Substitutions in an antibody Fv against a YcfA family protein

The target was a YcfA family protein from the Microgenomates group: MGKLSNIRTANAVKAFEEAGFVKISQVGSHIKMRRTTQESKVQTIIIPNHKTLKEGTLRNGILRPIFMTTKEFIDLLER

The starting Fv, with its heavy chain (HC) and light chain (LC) each numbered sequentially, was: VH: QVQLQQPGSELVRPGASVKLSCKASGYTFKNRRIHWVKQRPGQGLEWIGNIVAIVLQTNYNEKFKRKATLTVDTSSNTAYMELSSLTSEDSAVYFCTVKKYAYWGQGTSVTVSS VL: DVVMTQTPLSLPVSLGDQASISCRSSQSPLDSNGYDDRHWYLQKPGQSPKLLIYKLSNLDSGVPDRFSGSGSGTDFTLKISRVEAEDLGVYFCSQYNTYSMTFGGGTKLEIK

The two are predicted to dock like this:
């Protein structure tokens, strides 16, 4: 069981907002968020609009493409 | 162990500027918003603004837009706040805080004196 | 803009008393995802604020269980079941919005 299991989608969206992502659309079953880093890299993530996120989707579909480690993401969730 | 290190005090003259530092450790600096808060003696807390380093996004309390400038140096994990055109009303303790106000620096006491 | 109205400004007590401190937010605390970012802090003289309660009712690590938080609508309350000497100081409520935060004016908990 990984640290990324049973993450509520609302908590993930707030974590990404903390890291400078902004919601740009919500179409159907997906939430699209985007940020532009200091290095002018545009990063876009697509978050399934379910109550919880599947670990594989979060790790491989969202975090890996933006080069965010599990540790960095968990840090954004922690108070 | 999140830590925010601030210098203890700054003595400055009216009309000058001061740049306050907040050196962070124990978390991923670039990804978290760092906030600055003012407290005059015997008074409440006033939010000044925040910055998140990875996008250089700043948000300011309108009251402080012409007083404070927030910057970061990601290579040293340090946030800065510059206060300009200092008056006696700027004499206060200035805190940095991170992780939605769970962790606070010890504050820098700024004294504006002729 | 969010305005936080905190009462009372001063709360004199005897040790062992119950204490209750209230805050009211001028705007709904819930974001579009139902997320509640209202918090309580204690500040002792010469110290920085220390988080006590986050997200309305969750005690921060190491906070004694004589502290509790609750809320209904835009109102929220911190209670201390039996005040001890280490509980004295100034209490602040807050509401965190994505881009900003607002503090209540503070409540000084002090001995009668």
């Amino acid at each position: 069981m990984g640290k990324l299991s049973n993450i509520r989608t609302a908590n993930a969206v707030k974590a990404f907002e903390e890291a400078g992502f902004v919601k740009i659309s919500q179409v159907g079953s997906h939430i699209k968020m985007r940020r532009t880093t200091q290095e002018s890299k545009v990063q876009t993530i697509i978050i399934p609009n379910h109550k919880t996120l599947k670990e594989g989707t979060l790790r491989n579909g969202i975090l890996r493409p933006i080069f965010m480690t599990t540790k960095e993401f968990i840090d954004l969730l922690e108070r | 162990q999140v830590q925010l290190q601030q210098p203890g005090s700054e003595l400055v003259r009216p009309g000058a500027s001061v740049k306050l530092s907040c050196k962070a450790s124990g978390y991923t600096f670039k990804n978290r918003r760092i906030h600055w808060v003012k407290q005059r003696p015997g008074q409440g807390l006033e939010w000044i603004g925040n910055i998140v380093a990875i996008v250089l996004q700043t948000n300011y309390n309108e009251k402080f837009k012409r007083k404070a400038t927030l910057t970061v140096d990601t290579s040293s994990n340090t946030a800065y706040m510059e206060l300009s055109s200092l008056t006696s009303e700027d004499s206060a303790v200035y805190f940095c805080t991170v992780k939605k106000y769970a962790y606070w620096g010890q504050g820098t006491s700024v004294t504006v004196s002729s | 803009d969010v305005v936080m109205t905190q009462t009372p400004l001063s709360l004199p007590v005897s040790l062992g008393d119950q204490a209750s401190i209230s805050c009211r937010s001028s705007q709904s605390p819930l974001d579009s995802n139902g997320y509640d970012d209202r918090h309580w802090y204690l500040q002792k003289p010469g110290q920085s604020p220390k988080l006590l309660i986050y997200k309305l009712s969750n005690l921060d690590s190491g906070v004694p269980d004589r502290f509790s938080g609750s809320g209904s609508g835009t109102d929220f309350t911190l209670k201390i079941s039996r005040v001890e000497a280490e509980d004295l100081g100034v209490y602040f409520c807050s509401q965190y919005n994505t881009y900003s935060m607002t503090f209540g004016g503070g409540t000084k908990l002090e001995i009668k």

Nobody measured binding here; every structure and outcome came from a computed prediction.

The first candidate, HC Y103F, was likely a wash. This CDR-H3 ring only grazed target Arg79 with or without its hydroxyl, which apparently had little to do there. The starting design remained the parent, the best design so far.

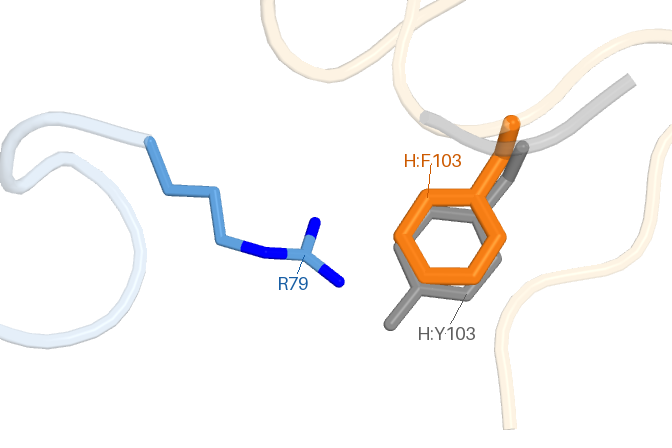
HC Y103F near target Arg79, with the old side chain gray, the new one orange and the target blue. Dashes in these pictures mark polar contacts in a single prediction; the discussion ignores those that don't recur across predictions.

Against the target, the candidate with HC N31Q, I54S and V55N plus LC Y54D was predicted to perform on par with the parent. HC Gln31 hydrogen-bonded to target Arg35. HC Ser54 traded packing for hydrogen bonds to target Arg35 and the Ala19 backbone, and HC Asn55 rested on target Thr37. Meanwhile, LC Asp54 gave up the tyrosine's packing against target Arg79. Gains and losses may have cancelled, and the parent stayed.

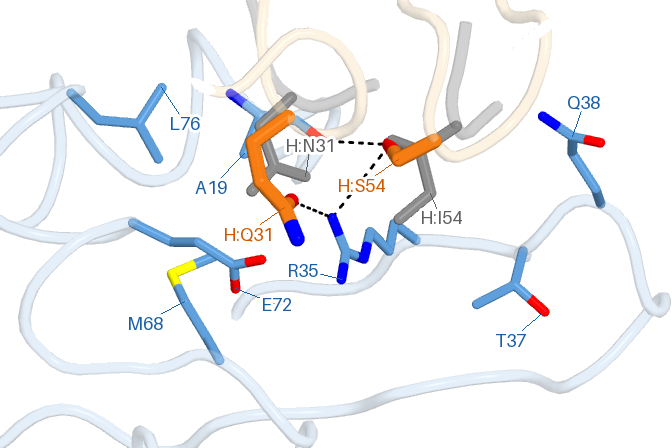
HC N31Q and I54S, with target Ala19, Arg35, Gln38, Glu72 and Leu76.

Binding was modelled for HC R32S, R33Y and K99R with LC D37N, which together hurt it. In CDR-H1, Ser32 lost the arginine's salt bridge to target Glu18, and Tyr33 still lay against that glutamate but lost the hydrogen bonds to target Glu17 and Glu18. HC Arg99 lacked the lysine's salt bridges, and LC Asn37 made no lasting contact. Weaker pairing with the target's acidic residues was a plausible cause, and the set was dropped.

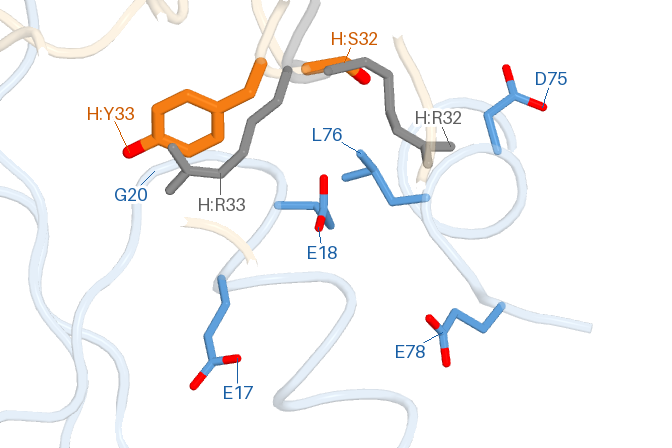
HC R33Y and R32S, with target Glu17, Glu18, Gly20, Asp75 and Leu76.

Predicted engagement of the target by the HC L56G candidate intensified. The CDR-H2 leucine had leaned on target Gln38, which glycine hardly reached, while HC Asn31 gained a hydrogen bond to target Arg35. Why would removing a side chain help? The contacts didn't settle that, though glycine's backbone freedom may have let the loop sit more comfortably. This became the parent.

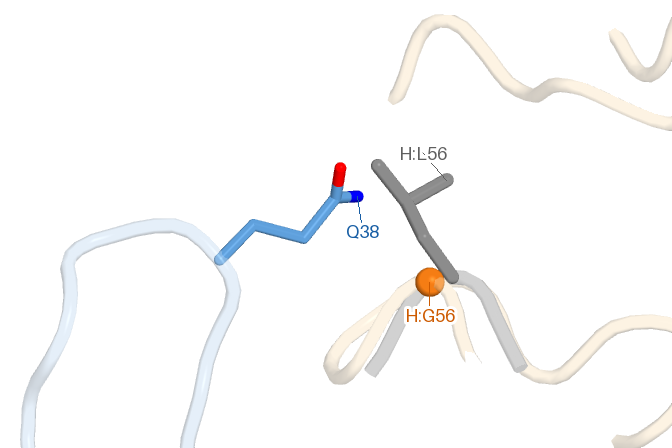
HC L56G beside target Gln38.

Next door, HC V55I was likely a setback. Valine had rested against target Arg35, and isoleucine added target Gly20 and Thr36, so touching more residues was no guarantee of improvement. The extra bulk may have shifted the fit, since LC Lys55 now sat near the similarly charged target Lys14. Valine stayed.

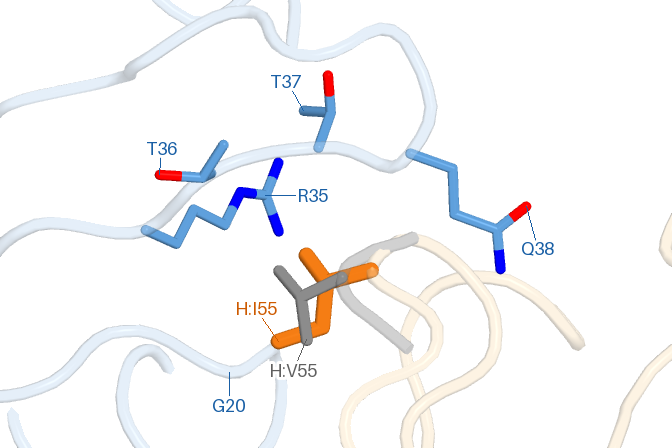
HC V55I, with target Gly20, Arg35 and Thr36.

The candidate combining HC T28R, R33L, K99L and K100R performed far worse than the parent in the prediction. HC Arg28 formed salt bridges with target Glu72 and Asp75, although close to target Lys71, and HC Arg100 found new backbone partners. But HC Leu33 lost the hydrogen bond to the target's Glu17 backbone, and HC Leu99 lost the salt bridge to target Asp75. Placing greasy side chains against acidic ones probably outweighed the gains. None was kept.

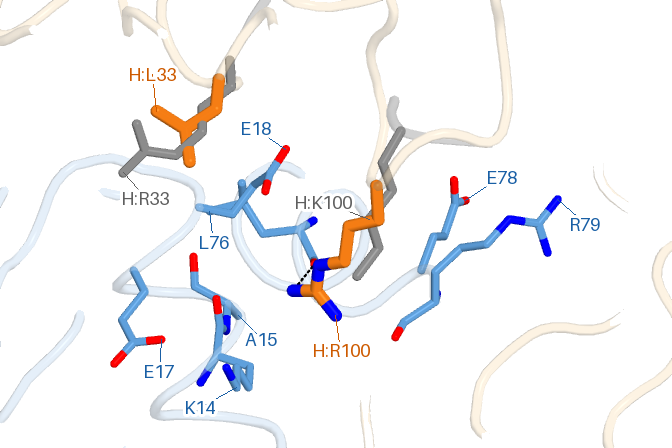
HC K100R and R33L, with target Lys14, Glu17, Glu18, Leu76 and Arg79.

Binding was computed for HC I54L, which neither helped nor hurt. Leucine let go of target Arg35 but kept the packing on target Thr37 and the main-chain hydrogen bond with target Gln38. Such a bond needs no particular side chain, which may explain the tolerance. The parent was unchanged.

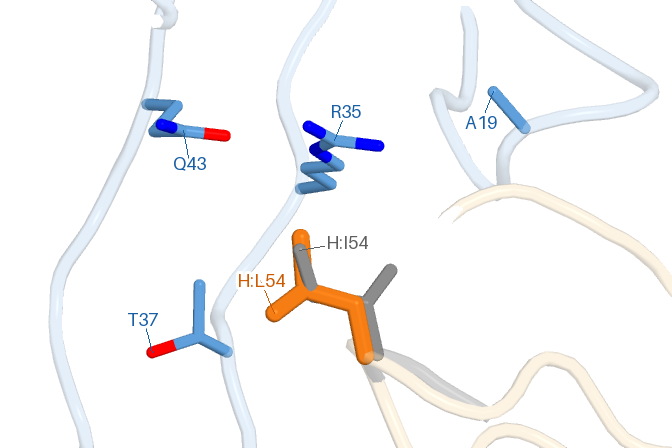
HC I54L, with target Ala19, Arg35, Thr37 and Gln43.

With HC V55T, modelled engagement of the target strengthened. Threonine kept valine's contact with target Arg35 and added target Thr36. Isoleucine had reached that residue too, so the added contact alone could hardly be the reason. More likely, this spot suited a side chain of valine's size with a polar hydroxyl. The substitution was carried forward.

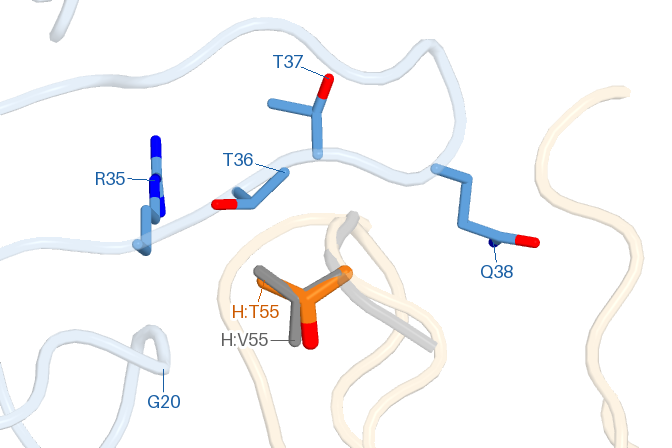
HC V55T, with target Gly20, Arg35 and Thr36.

The pair HC K30R and Y101L was likely an improvement. HC Lys30 had only brushed target Glu72, whereas arginine formed a salt bridge with it and hydrogen-bonded to the target's Phe67 backbone, as its broad guanidinium group allows. Neighbouring HC Asn31 gained contacts with target Met68 and Glu72. HC position 101 had no stable contact before or after, so arginine offered the clearer explanation, though it was never tested alone. Both joined the parent.

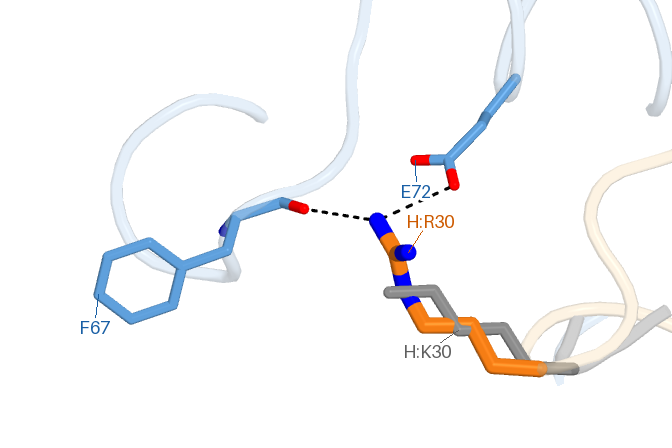
HC K30R, with target Phe67 and Glu72.

Against the target, the candidate with HC N31F and LC K55R, Y96I and T98I was predicted to do worse than the parent. HC Phe31 nestled among target Ala19, Met68, Glu72 and Leu76 but could not make asparagine's hydrogen bonds. In CDR-L3, both isoleucines gave up hydrogen bonds and packing with target Glu18, while LC Arg55 stayed on the fringe. Hydrophobic contact seemed a poor exchange for those polar bonds, and the parent stood.

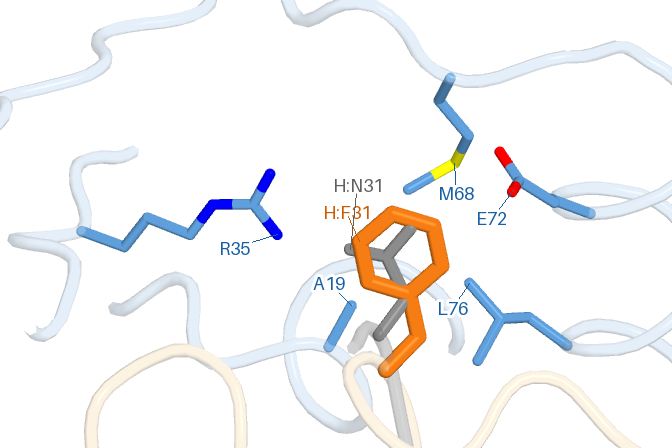
HC N31F, with target Ala19, Arg35, Met68, Glu72 and Leu76.

Binding was predicted for HC R33D, which hurt it badly. Arginine had lain along target Glu18 and hydrogen-bonded to the backbone there and at target Glu17. The short aspartate scarcely reached Glu18, and presumably its negative charge was repelled. HC Asn31 lost its hydrogen bonds as well. This time the damage could be traced to one substitution, and arginine stayed.

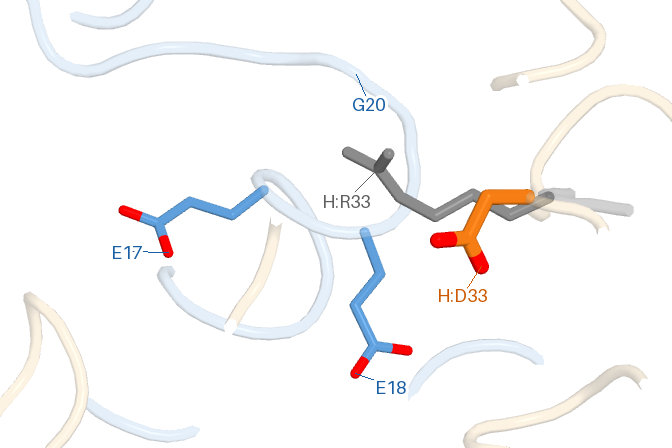
HC R33D, with target Glu17, Glu18 and Gly20.

Computed engagement of the target by the HC K99R candidate persisted essentially unchanged. Arginine preserved the salt bridge to target Asp75 and added a hydrogen bond to the target's Arg79 backbone, without evident benefit. Either positive side chain seemed to serve, and the parent kept its lysine.

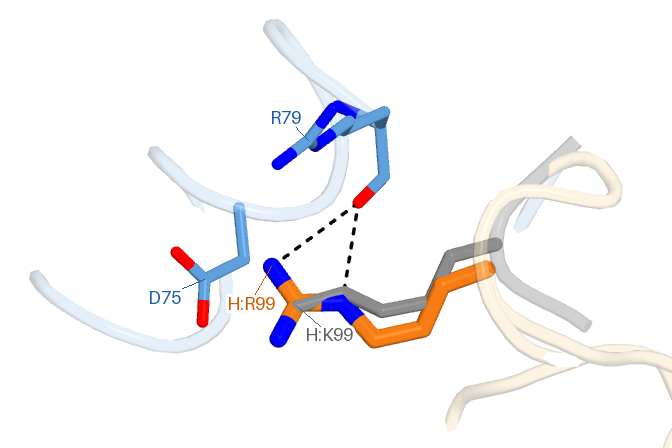
HC K99R, with target Asp75 and Arg79.

Combining HC F29M and R32Q with LC Y35D and L56A was likely a step forward. LC Tyr35 had packed against target Asn11 and Lys14, and aspartate instead paired with that lysine's charge. HC Gln32 stayed against target Leu76, exchanging the arginine's hydrogen bonds for one to the target's Glu72 backbone, and HC Lys99 gained a salt bridge to target Glu78. Neither HC position 29 nor LC position 56 held a contact before or after. Better charge matching may have helped, but the credit belonged to the group, which became the parent.

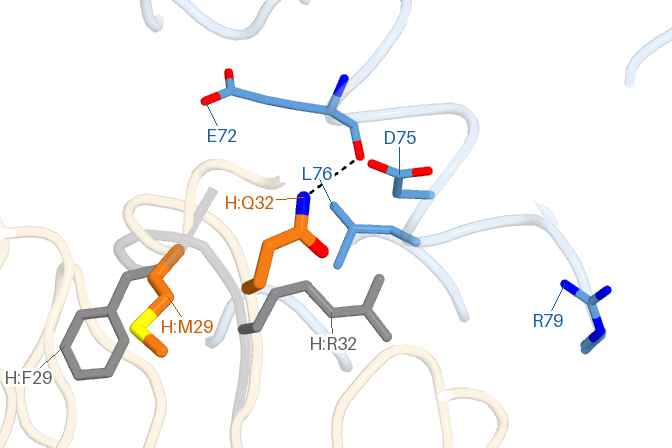
HC R32Q and F29M, with target Glu72, Asp75, Leu76 and Arg79.

The candidate carrying HC Y27R, R33G and Q57R with LC Y96F fared worse than the parent in the model. HC Arg27 made a salt bridge to target Asp75 but sat against the positive target Lys71, and HC Arg57 bonded to the target's Gly20 backbone. HC Gly33 surrendered the arginine's hold on target Glu17 and Glu18, and LC Phe96, lacking the hydroxyl, lost that same Glu18. Those losses probably dominated, and the set was discarded.

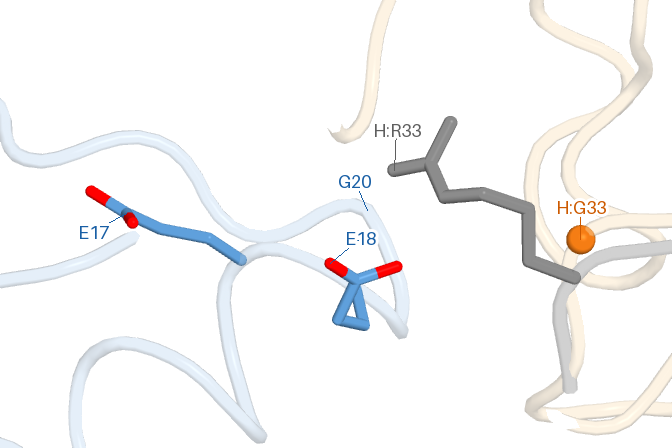
HC R33G, with target Glu17, Glu18 and Gly20.

Binding was modelled for HC T55D with LC Y54P, which hurt it severely. In the parent, HC Thr55 lay against target Arg35 and Thr36, and the framework residue LC Tyr54 against target Arg79. The candidate could not be placed reliably on the target, so no new contacts could explain the result. A poorly accommodated charge or a backbone strained by proline were only guesses. The parent remained.

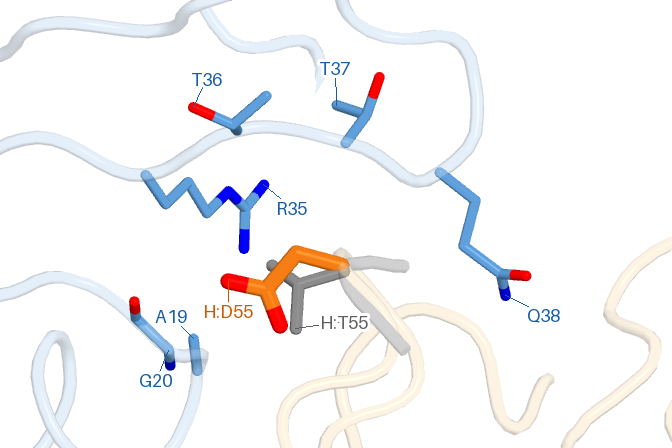
HC T55D laid onto the parent's pose, with target Gly20, Arg35 and Thr36.

Expected engagement of the target by the candidate with HC T55P and LC Y99K waned. Proline kept target Arg35 but lost target Thr36, and LC Lys99 lost the tyrosine's faint contact with target Glu17. HC Val52 also came away from target Gly20. Proline's rigid ring may have reshaped CDR-H2, although the two effects were not separated. Neither was kept.

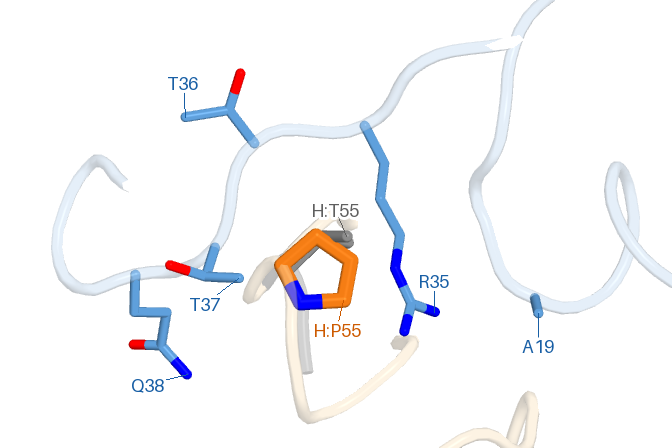
HC T55P, with target Ala19, Arg35 and Thr36.

The best design overall therefore carried HC F29M, K30R, R32Q, V55T, L56G and Y101L, with LC Y35D and L56A. It was predicted to bind far better than the start, through a confidently modelled interface, and its sequence was: VH: QVQLQQPGSELVRPGASVKLSCKASGYTMRNQRIHWVKQRPGQGLEWIGNIVAITGQTNYNEKFKRKATLTVDTSSNTAYMELSSLTSEDSAVYFCTVKKLAYWGQGTSVTVSS VL: DVVMTQTPLSLPVSLGDQASISCRSSQSPLDSNGDDDRHWYLQKPGQSPKLLIYKASNLDSGVPDRFSGSGSGTDFTLKISRVEAEDLGVYFCSQYNTYSMTFGGGTKLEIK

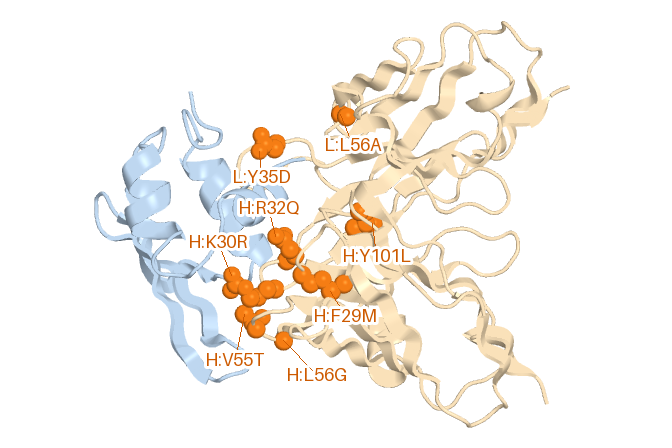
The final complex, with the target pale blue, the binder pale orange and the side chains that differ from the start as orange spheres.

So what did this target want? The predictions favored arginine at HC position 33, holding target Glu17 and Glu18, with the hydroxyl-bearing LC Tyr96 and Thr98 also bonding to the latter. They favored matched charges elsewhere too: HC Arg30 for target Glu72, lysine or arginine at HC position 99 for target Asp75, and LC Asp31, Asp35 and Asp37 around target Lys14, though several of these were never tested alone. A polar amide at HC position 31 suited target Arg35. In CDR-H2, they favored threonine at 55 and glycine at 56, while position 54 tolerated other side chains that preserved its backbone bond to target Gln38.

The predictions argued against replacing HC Arg33, since every candidate that did so lost ground. They also disfavored isoleucine at HC position 55 and, on evidence from combinations only, aspartate or proline there, proline at LC position 54, and hydrophobic replacements for the polar residues facing the target's acidic side chains.